An arginine on a strand stands at the rim of the binding site, beside a helical surface rich in leucine and other nonpolar residues. The site belongs to a pyridoxamine 5'-phosphate oxidase N-terminal domain-containing protein from Candidatus Roizmanbacteria, and the binder is a helical miniprotein of 94 residues.

Target sequence: MTLATASSSGTPWASPVYYCMDENNNFYFASSPKSRHMKNIESNNAASFAIFDSTAPEGKGCGVQGMGTVKKLNNLELLIGMKYYISTFLKMKPSMYKEKGFYRLYKLTPVKFYVTDNDSDVDKRIQVKLNA

Starting binder: SAEEEQRRVAREKAEAIREMAYELLDALEEDGLEFDKEEVKAVVDEELAKMAENVEEINVDALHDLLKKIVEVLSAGYDTDEEELEELKEELKN

Predicted starting complex, target first:
């Protein structure tokens, strides 16, 4: 997933992150609190996201995009987040396990969520209904 | 041999999981959660020793079971609303 964040002054930053989802379309990802995107989130918790397989055949690409808010998972929330994130951790290459120094788990809660409509003759996105 | 390679991969994965689990415990402690950290580490080490024998033992279900055991030990020493702990246990069943 490409996570887009901005500083308090509006300077944008794009960060690729490994992620997983829960049953309510929330995203979980691990990052260092010292990374630029997490420093941005600390001052401005708004983020947008995009997921696209650039290796997909032309005209068969599926994409996800949207925006929402990011929070650091603490205490019991961290344990729930870890339940979801375990599958992503196990799929990572062994070298990627050790690339993470100190890190925390974060949750992105979407406000707007869109998927690519591959059946349309034009570039069209379908808005996903989110739980209130 | 295939057995030696399998055992090597299992140990490498188990070590990575142990480091992740220890970082999780450090994060919980930093958040102000009170628990016997050495007791929880001992549970982690015991379960991972079993997984390190065979890479097929290292899977999502096994790690969910490990997480449940961690939560059980935390619950025994955790001074939190019983309702919050029951919600967490219910979430972890899935």
């Amino acid at each position: 997933m490409t996570l887009a964040t901005a500083s308090s002054s509006g300077t944008p930053w794009a960060s690729p992150v490994y992620y997983c989802m829960d049953e309510n379309n929330n995203f979980y990802f691990a990052s260092s609190p010292k990374s630029r995107h997490m420093k941005n989130i600390e001052s401005n918790n708004a983020a947008s996201f995009a997921i696209f397989d650039s290796t997909a055949p032309e005209g068969k690409g599926c994409g996800v995009q949207g925006m929402g808010t990011v929070k650091k998972l603490n205490n019991l929330e961290l344990l729930i987040g870890m339940k979801y994130y375990i599958s992503t951790f196990l799929k990572m290459k062994p070298s990627m396990y050790k690339e993470k120094g100190f890190y925390r788990l974060y949750k992105l809660t979407p406000v707007k969520f869109y998927v690519t409509d591959n059946d349309s003759d034009v570039d069209k996105r379908i808005q996903v209904k989110l739980n209130a | 041999s295939a057995e030696e390679e399998q055992r090597r991969v299992a140990r490498e994965k188990a070590e990575a999981i142990r480091e992740m689990a220890y970082e999780l415990l450090d994060a919980l402690e930093e958040d102000g959660l009170e628990f016997d950290k050495e007791e929880v580490k001992a549970v982690v080490d015991e379960e991972l020793a079993k997984m390190a024998e065979n890479v097929e033992e290292i899977n999502v279900d096994a790690l969910h079971d490990l997480l449940k055991k961690i939560v059980e030990v935390l619950s025994a020493g955790y001074d939190t609303d019983e309702e919050e702990l029951e919600e967490l246990k219910e979430e972890l069943k899935n």

All structures and binding changes are computed rather than measured, with each outcome reflecting how a structure prediction model rates the interface. Each design is made from, and compared with, the best so far, called the reference, which is initially the starting binder. Residues belong to the binder unless identified as the target's.

## Design 1

M20E/L24I/A27V/L63K scores far below the reference. Before the edits, M20 rests on target F89, L24 on target L78, L79 and M82, A27 on target R104, and L63 on target I86 and L90. The model cannot place the variant reliably, but bringing two charges against nonpolar surfaces is a plausible cause.

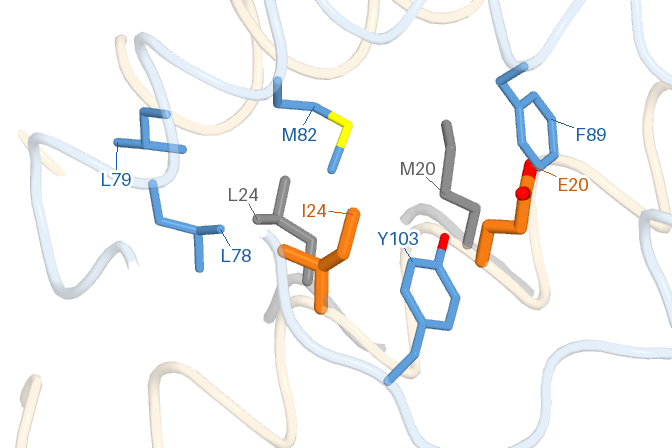
L24I and M20E, overlaid on the reference pose near target L78, L79, M82 and F89, with old side chains gray, new ones orange and target residues blue. Dashes in these pictures mark polar contacts in a single prediction; only those that persist from model to model count as bonds in the text.

## Design 2

M20T/E30Q/D31N/L88I is predicted to bind much worse. Threonine shortens the side chain that meets target F89, glutamine removes the charge paired with target R104, and isoleucine reshapes a contact with target L76, L79 and I80. With no dependable pose, neither these effects nor that of neutralizing D31 can be traced.

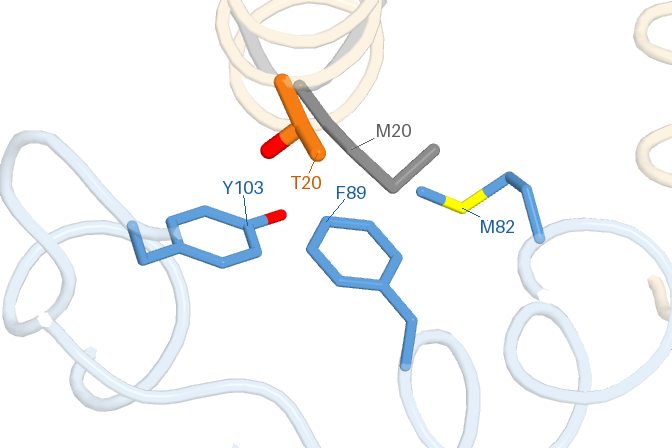
M20T, overlaid on the reference pose beside target M82, F89 and Y103.

## Design 3

L28S/E30Y/V60A/T80R is expected to reduce affinity. Serine trades the packing of L28 against target N75, L78 and L79 for a hydrogen bond to the target N75 backbone, while tyrosine forfeits the salt bridge to target R104. A60 loses target S87, and R80 finds no lasting partner. The new polar contacts apparently do not repay these losses.

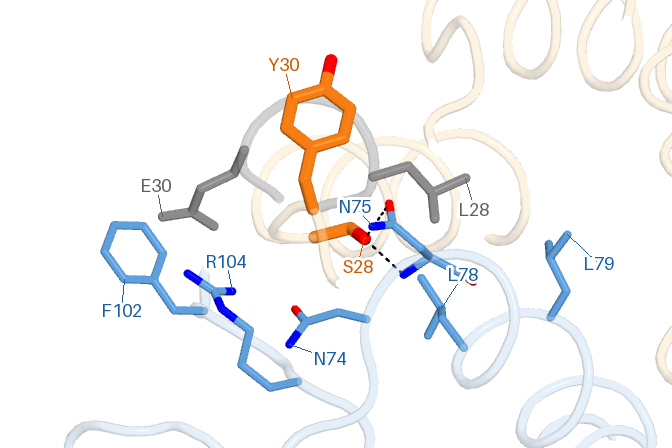
L28S and E30Y near target N75, L78, L79 and R104.

## Design 4

By the model, D31N/L67V/V71Q/L88Y is far less likely to bind. In the reference, L67 lies against target K83, V71 grazes target L79, and L88 covers target L76, L79 and I80. The variant's placement is uncertain, though a shorter, a more polar and a bulkier side chain could each disturb this packing.

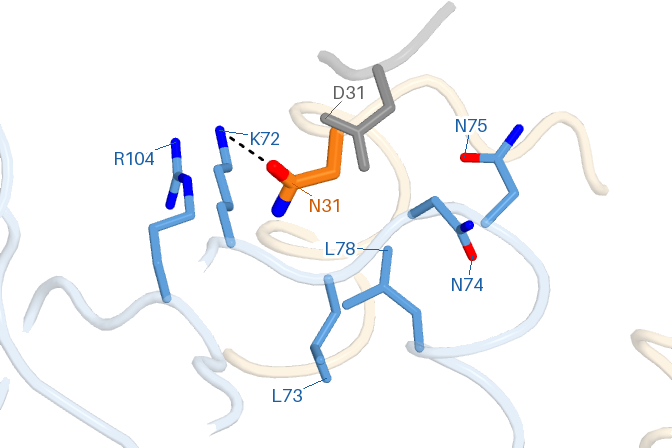
D31N beside target K72, L73, N74 and N75.

## Design 5

E30D/D31N/L92I scores below the reference. The shorter D30 does not keep the salt bridge to target R104, and N31 only brushes target N74 and N75, where aspartate made a backbone hydrogen bond. I92 still meets target K83, so the loss may lie at the end of helix 1.

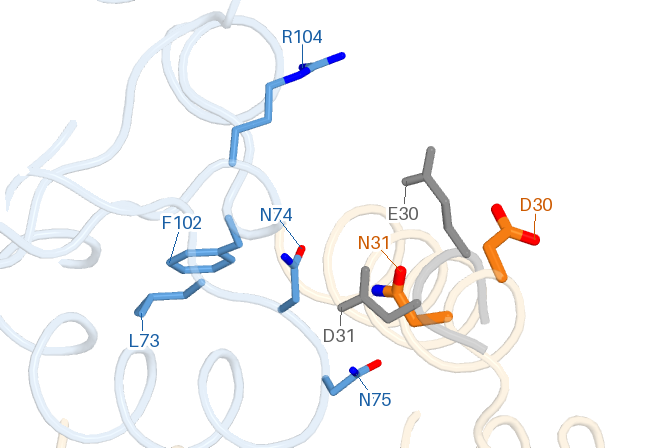
D31N and E30D near target N74, N75 and R104.

## Design 6

A large reduction in affinity is expected from M20L/D31Q/V60I/L92Y. The original residues contact target F89, N74/N75, S87 and K83, respectively, so the edits alter length or branching across much of the interface. No reliable complex emerges to show which matters.

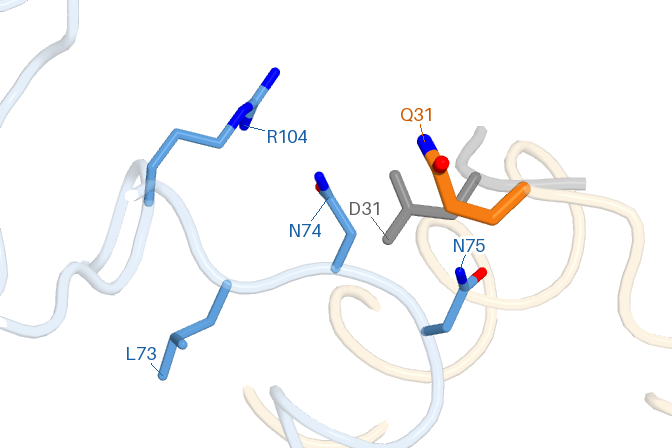
D31Q beside target L73, N74, N75 and R104.

## Design 7

D31N/K68M/L92I is predicted to bind far worse. Two edits recur from design 5, at positions facing target N75 and K83, while K68 in helix 3 has no persistent target contact. The pose is unresolved, and the old contacts do not explain so large a drop.

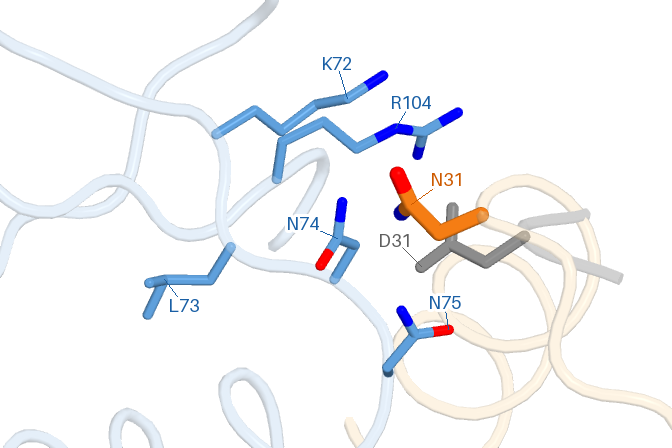
D31N with target K72, L73, N74, N75 and R104.

## Design 8

K13M/E23Y/E30A makes binding less likely, by the model. Whereas E23 skims target K100, G101 and F102, Y23 leans on target R104, and M13 makes only glancing contact with target L90. The arginine loses both its salt bridge to position 30 and its contact with A27, suggesting that an aromatic neighbour is an inadequate substitute.

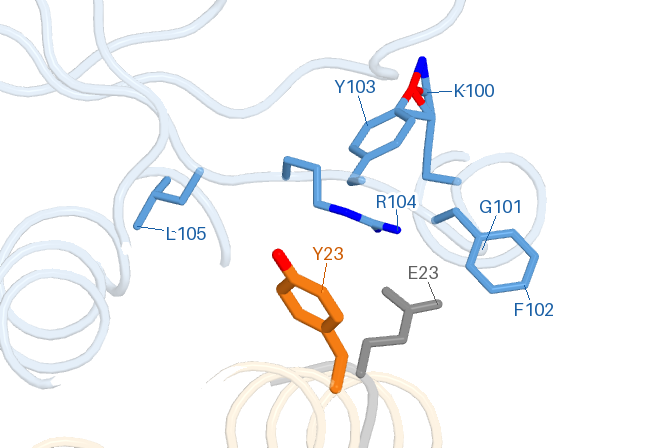
E23Y beside the target segment from K100 to L105.

## Design 9

E23N/E30D/Y78L/L92I scores above the reference and is carried forward. In place of the loose contacts of E23, the short, neutral N23 lies against target Y103 and hydrogen-bonds to its backbone. D30 keeps the salt bridge to target R104, unlike in design 5, while position 78 releases target L76 and position 92 eases away from target K83.

Elsewhere, M20 gains target I86, V71 gains target L79, and D31 pairs with target K72. The asparagine offers an attractive explanation, since its amide suits an exposed loop backbone, but no design isolates it.

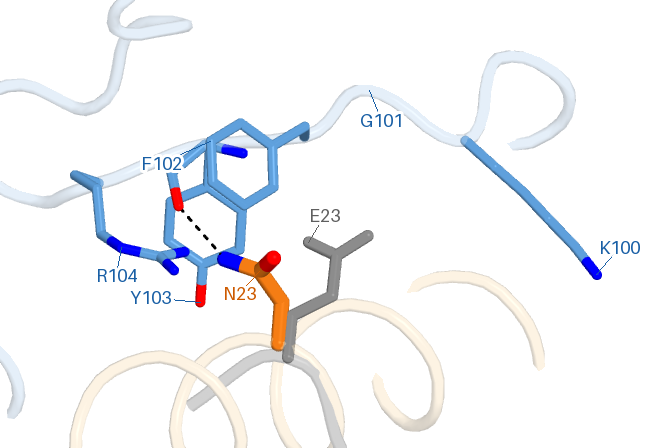
E23N beside target K100, G101, F102, Y103 and R104.

## Design 10

Against the new reference, E12K/A27R/D31E is expected to reduce affinity sharply. Reversing the charge of E12 breaks its salt bridge to target K98, and R27 brings a positive charge close to target R104. The longer E31 loses both the pairing with target K72 and the hydrogen bond to target N75. Poorer charge matching along this basic rim probably contributes.

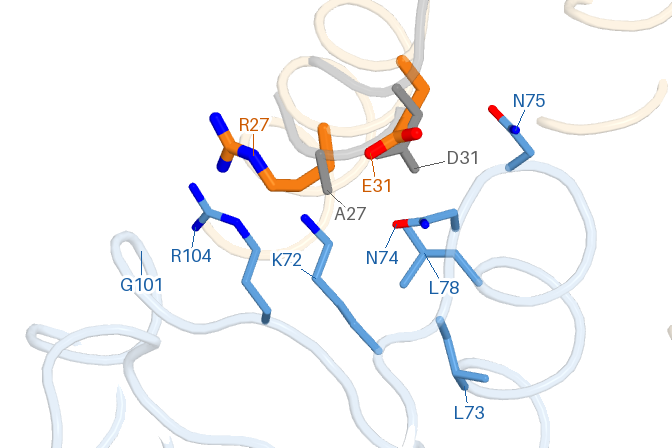
D31E and A27R near target K72, N74, N75 and R104.

## Design 11

E12M/D31N/A52V/V60S scores about level with the reference and is not kept. N31 gives up the salt bridge to target K72 but hydrogen-bonds to target N75 and the backbone of target L73. M12 exchanges target K98 for packing on target P94, S60 loosens from target S87, and V52 stays off the interface. Gains and losses may cancel.

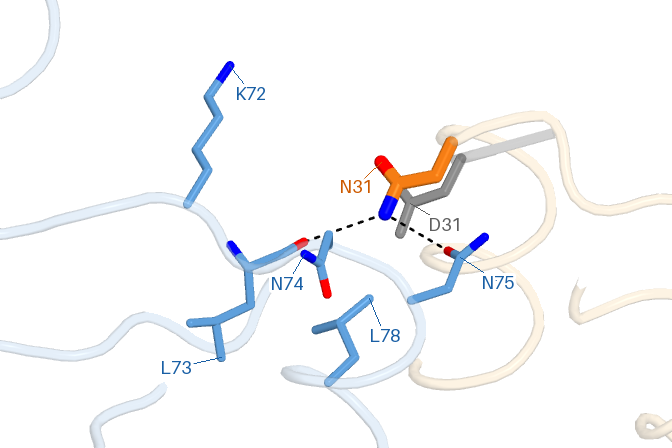
D31N among target K72, L73, N74, N75 and L78.

## Design 12

With A16V/D30R/L67Y, the model finds binding much less likely. Arginine replaces the acidic partner of target R104, inviting repulsion. Larger side chains must also fit where A16 meets target Y97 and L67 meets target M82 and K83. Both repulsion and crowding remain conjectures, as no trustworthy pose is found.

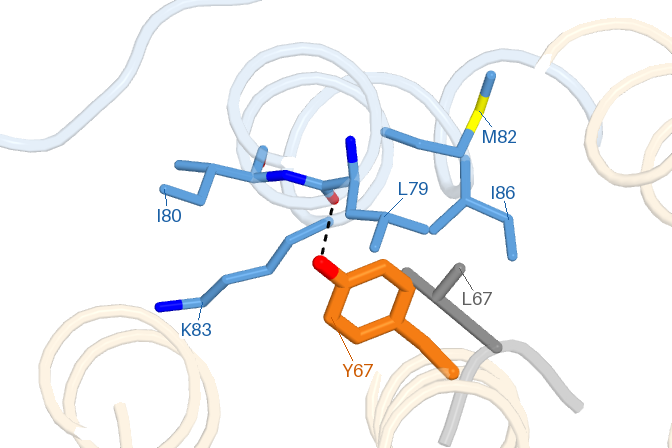
L67Y near target L79, M82, K83 and I86.

## Design 13

D31N/L74V/T80L/L88T leaves predicted binding essentially unchanged, and the reference stands. N31 forms the same hydrogen bonds as in design 11, and L80 has no stable target contact. The smaller V74 draws back from target L79, while T88 retains target L76 but loses target L79 and I80. Thinner packing might offset any polar gain.

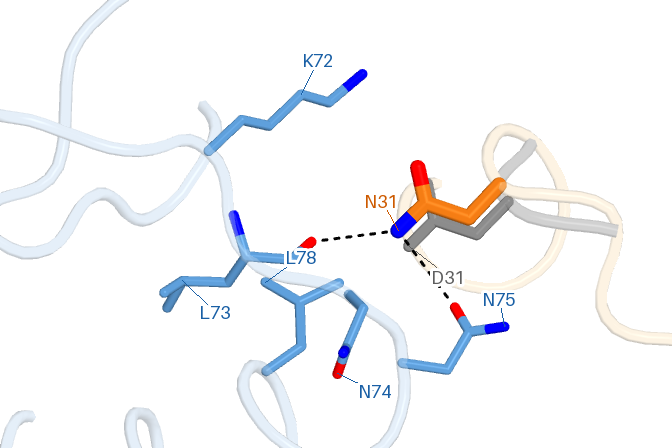
D31N facing target K72, L73, N74 and N75.

## Design 14

A27Y/I58T/E84V scores far below the reference. A27 sits against target R104, where a tyrosine ring may lack room. The other edits alter a faint loop contact with target L90 and a helix 4 contact with target L76. The modelled complex is too uncertain to confirm a cause.

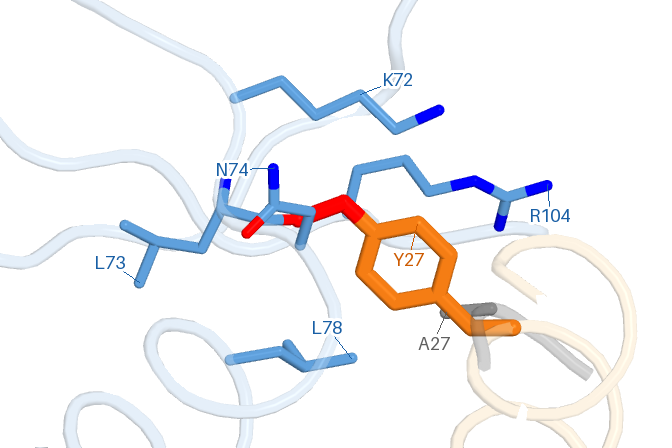
A27Y near target K72, L78 and R104.

## Design 15

Much worse binding is predicted for N23S/E84L/L88Y/I92A. Serine may be too short to reach the target Y103 backbone as N23 does. In helix 4, both residues resting on target L76 change, and position 92 shrinks beside target K83. The variant has no reliable placement from which to read new contacts.

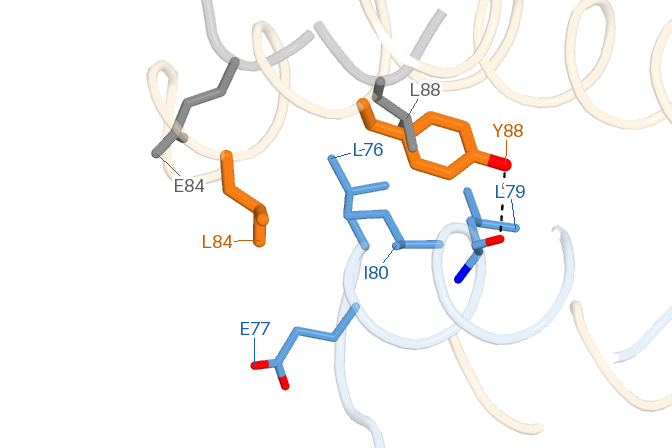
L88Y and E84L beside target L76, E77, L79 and I80.

## Design 16

A27H/L28N/L67W is expected to reduce affinity greatly. W67 extends the leucine's contacts to target L79 and I86, and H27 reaches target F102, but N28 keeps only target L78. The binder shifts, separating D30 from target R104, M20 from target I86 and L24 from target L78. Added bulk seems to win local contacts at the expense of the overall fit.

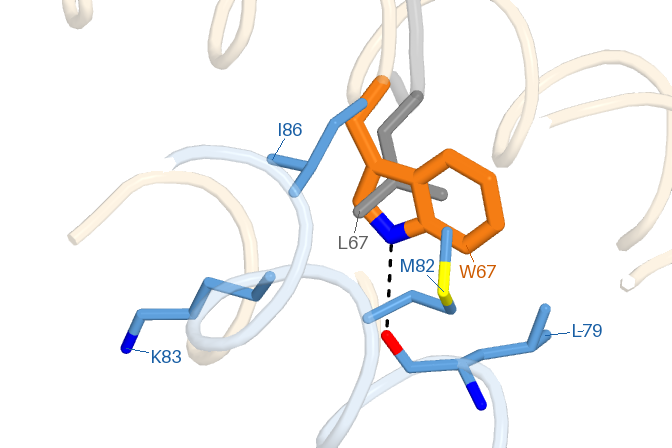
L67W against target L79, M82, K83 and I86.

## Design 17

E12F/E19D/V60F is predicted to bind worse. F12 replaces the salt bridge to target K98 with packing on target P94 and Y97, F60 spreads from target S87 to L90 and K91, and D19 remains marginal. Meanwhile, L28 loses target L79, D31 its pairing with target K72, and H64 its hydrogen bond to target K83. These losses may outweigh the added aromatic surface.

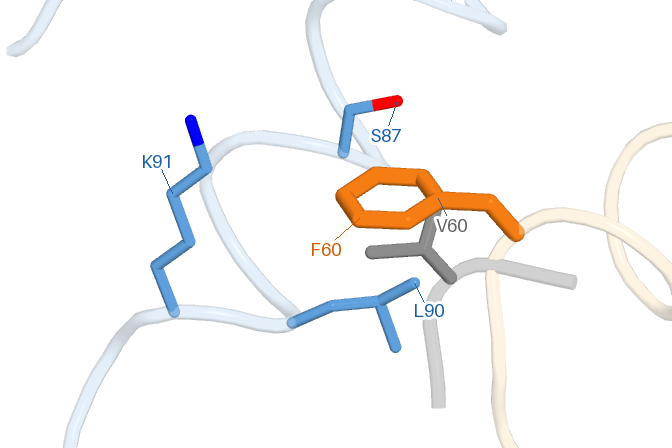
V60F against target S87, L90 and K91.

## Design 18

M20L/D26S/L67F scores far below the reference. L20 retains target M82 and F89 but exchanges target I86 for Y103, F67 moves from target K83 toward I86, and S26 gains a hydrogen bond to target R104. Both L28 and V71 lose target L79, and H64 loses its backbone hydrogen bond. Shape may therefore matter here even when nonpolar character is conserved.

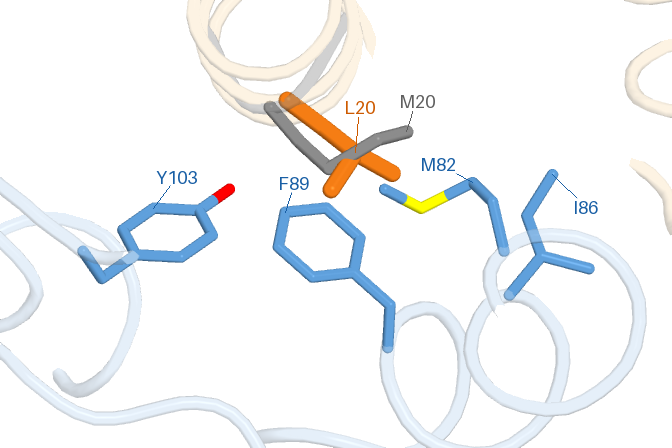
M20L among target M82, I86, F89 and Y103.

## Design 19

A21L/D31N/T80L is expected to enhance affinity and becomes the reference. N31 again exchanges the salt bridge to target K72 for hydrogen bonds with target L73 and N75. Neither new leucine contacts the target steadily, yet A16 and I17 gain target F89 and A27 gains target L78, while M20, L28 and E84 each shed a contact. L21 may adjust how helix 1 sits, but design 13, which shares the other two edits, also differs at positions 74 and 88, so credit cannot be assigned.

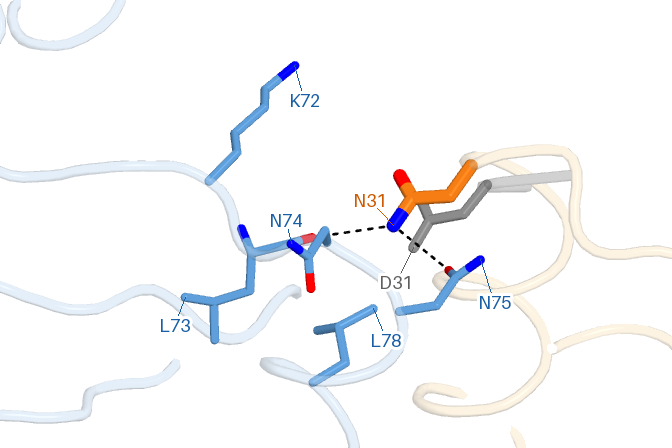
D31N next to target K72, L73, N74, N75 and L78.

## The final design and the target's preferences

Design 19 is the best overall. It carries A21L/E23N/E30D/D31N/Y78L/T80L/L92I, has a confidently modelled interface, and is predicted to bind far better than the starting binder.

Final sequence: SAEEEQRRVAREKAEAIREMLYNLLDALEDNGLEFDKEEVKAVVDEELAKMAENVEEINVDALHDLLKKIVEVLSAGLDLDEEELEELKEEIKN

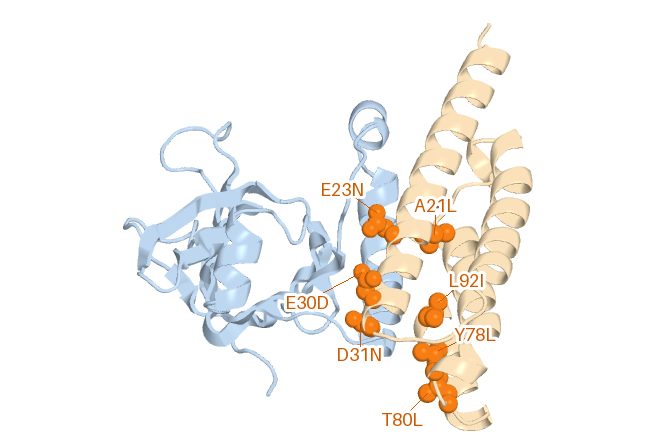
The final complex, with the target pale blue, the binder pale orange and side chains that differ from the start as orange spheres.

The predictions favor a nonpolar centre built from helices 1 and 3: flexible M20 against target M82 and F89, and leucines at 24, 28, 63 and 67 along target L78, M82, K83, I86 and L90. Small alanines at 16 and 27 allow close approach to target Y97 and R104. H64 hydrogen-bonds to the target K83 backbone, and L88 covers target I80.

At the rim, they favor acids at 12 and 30 opposite target K98 and R104, and short amides at 23 and 31, which in the final complex bond to the backbones of target G101 and L73. Asparagine at 31 appears to depend on context, since it occurs in worse, unchanged and better designs.

Although every comparison involves several edits, the predictions argue against charged or polar residues in the nonpolar centre, positive charges facing target K98 or R104, replacement of M20, and bulky rings at 27, 67 or 88.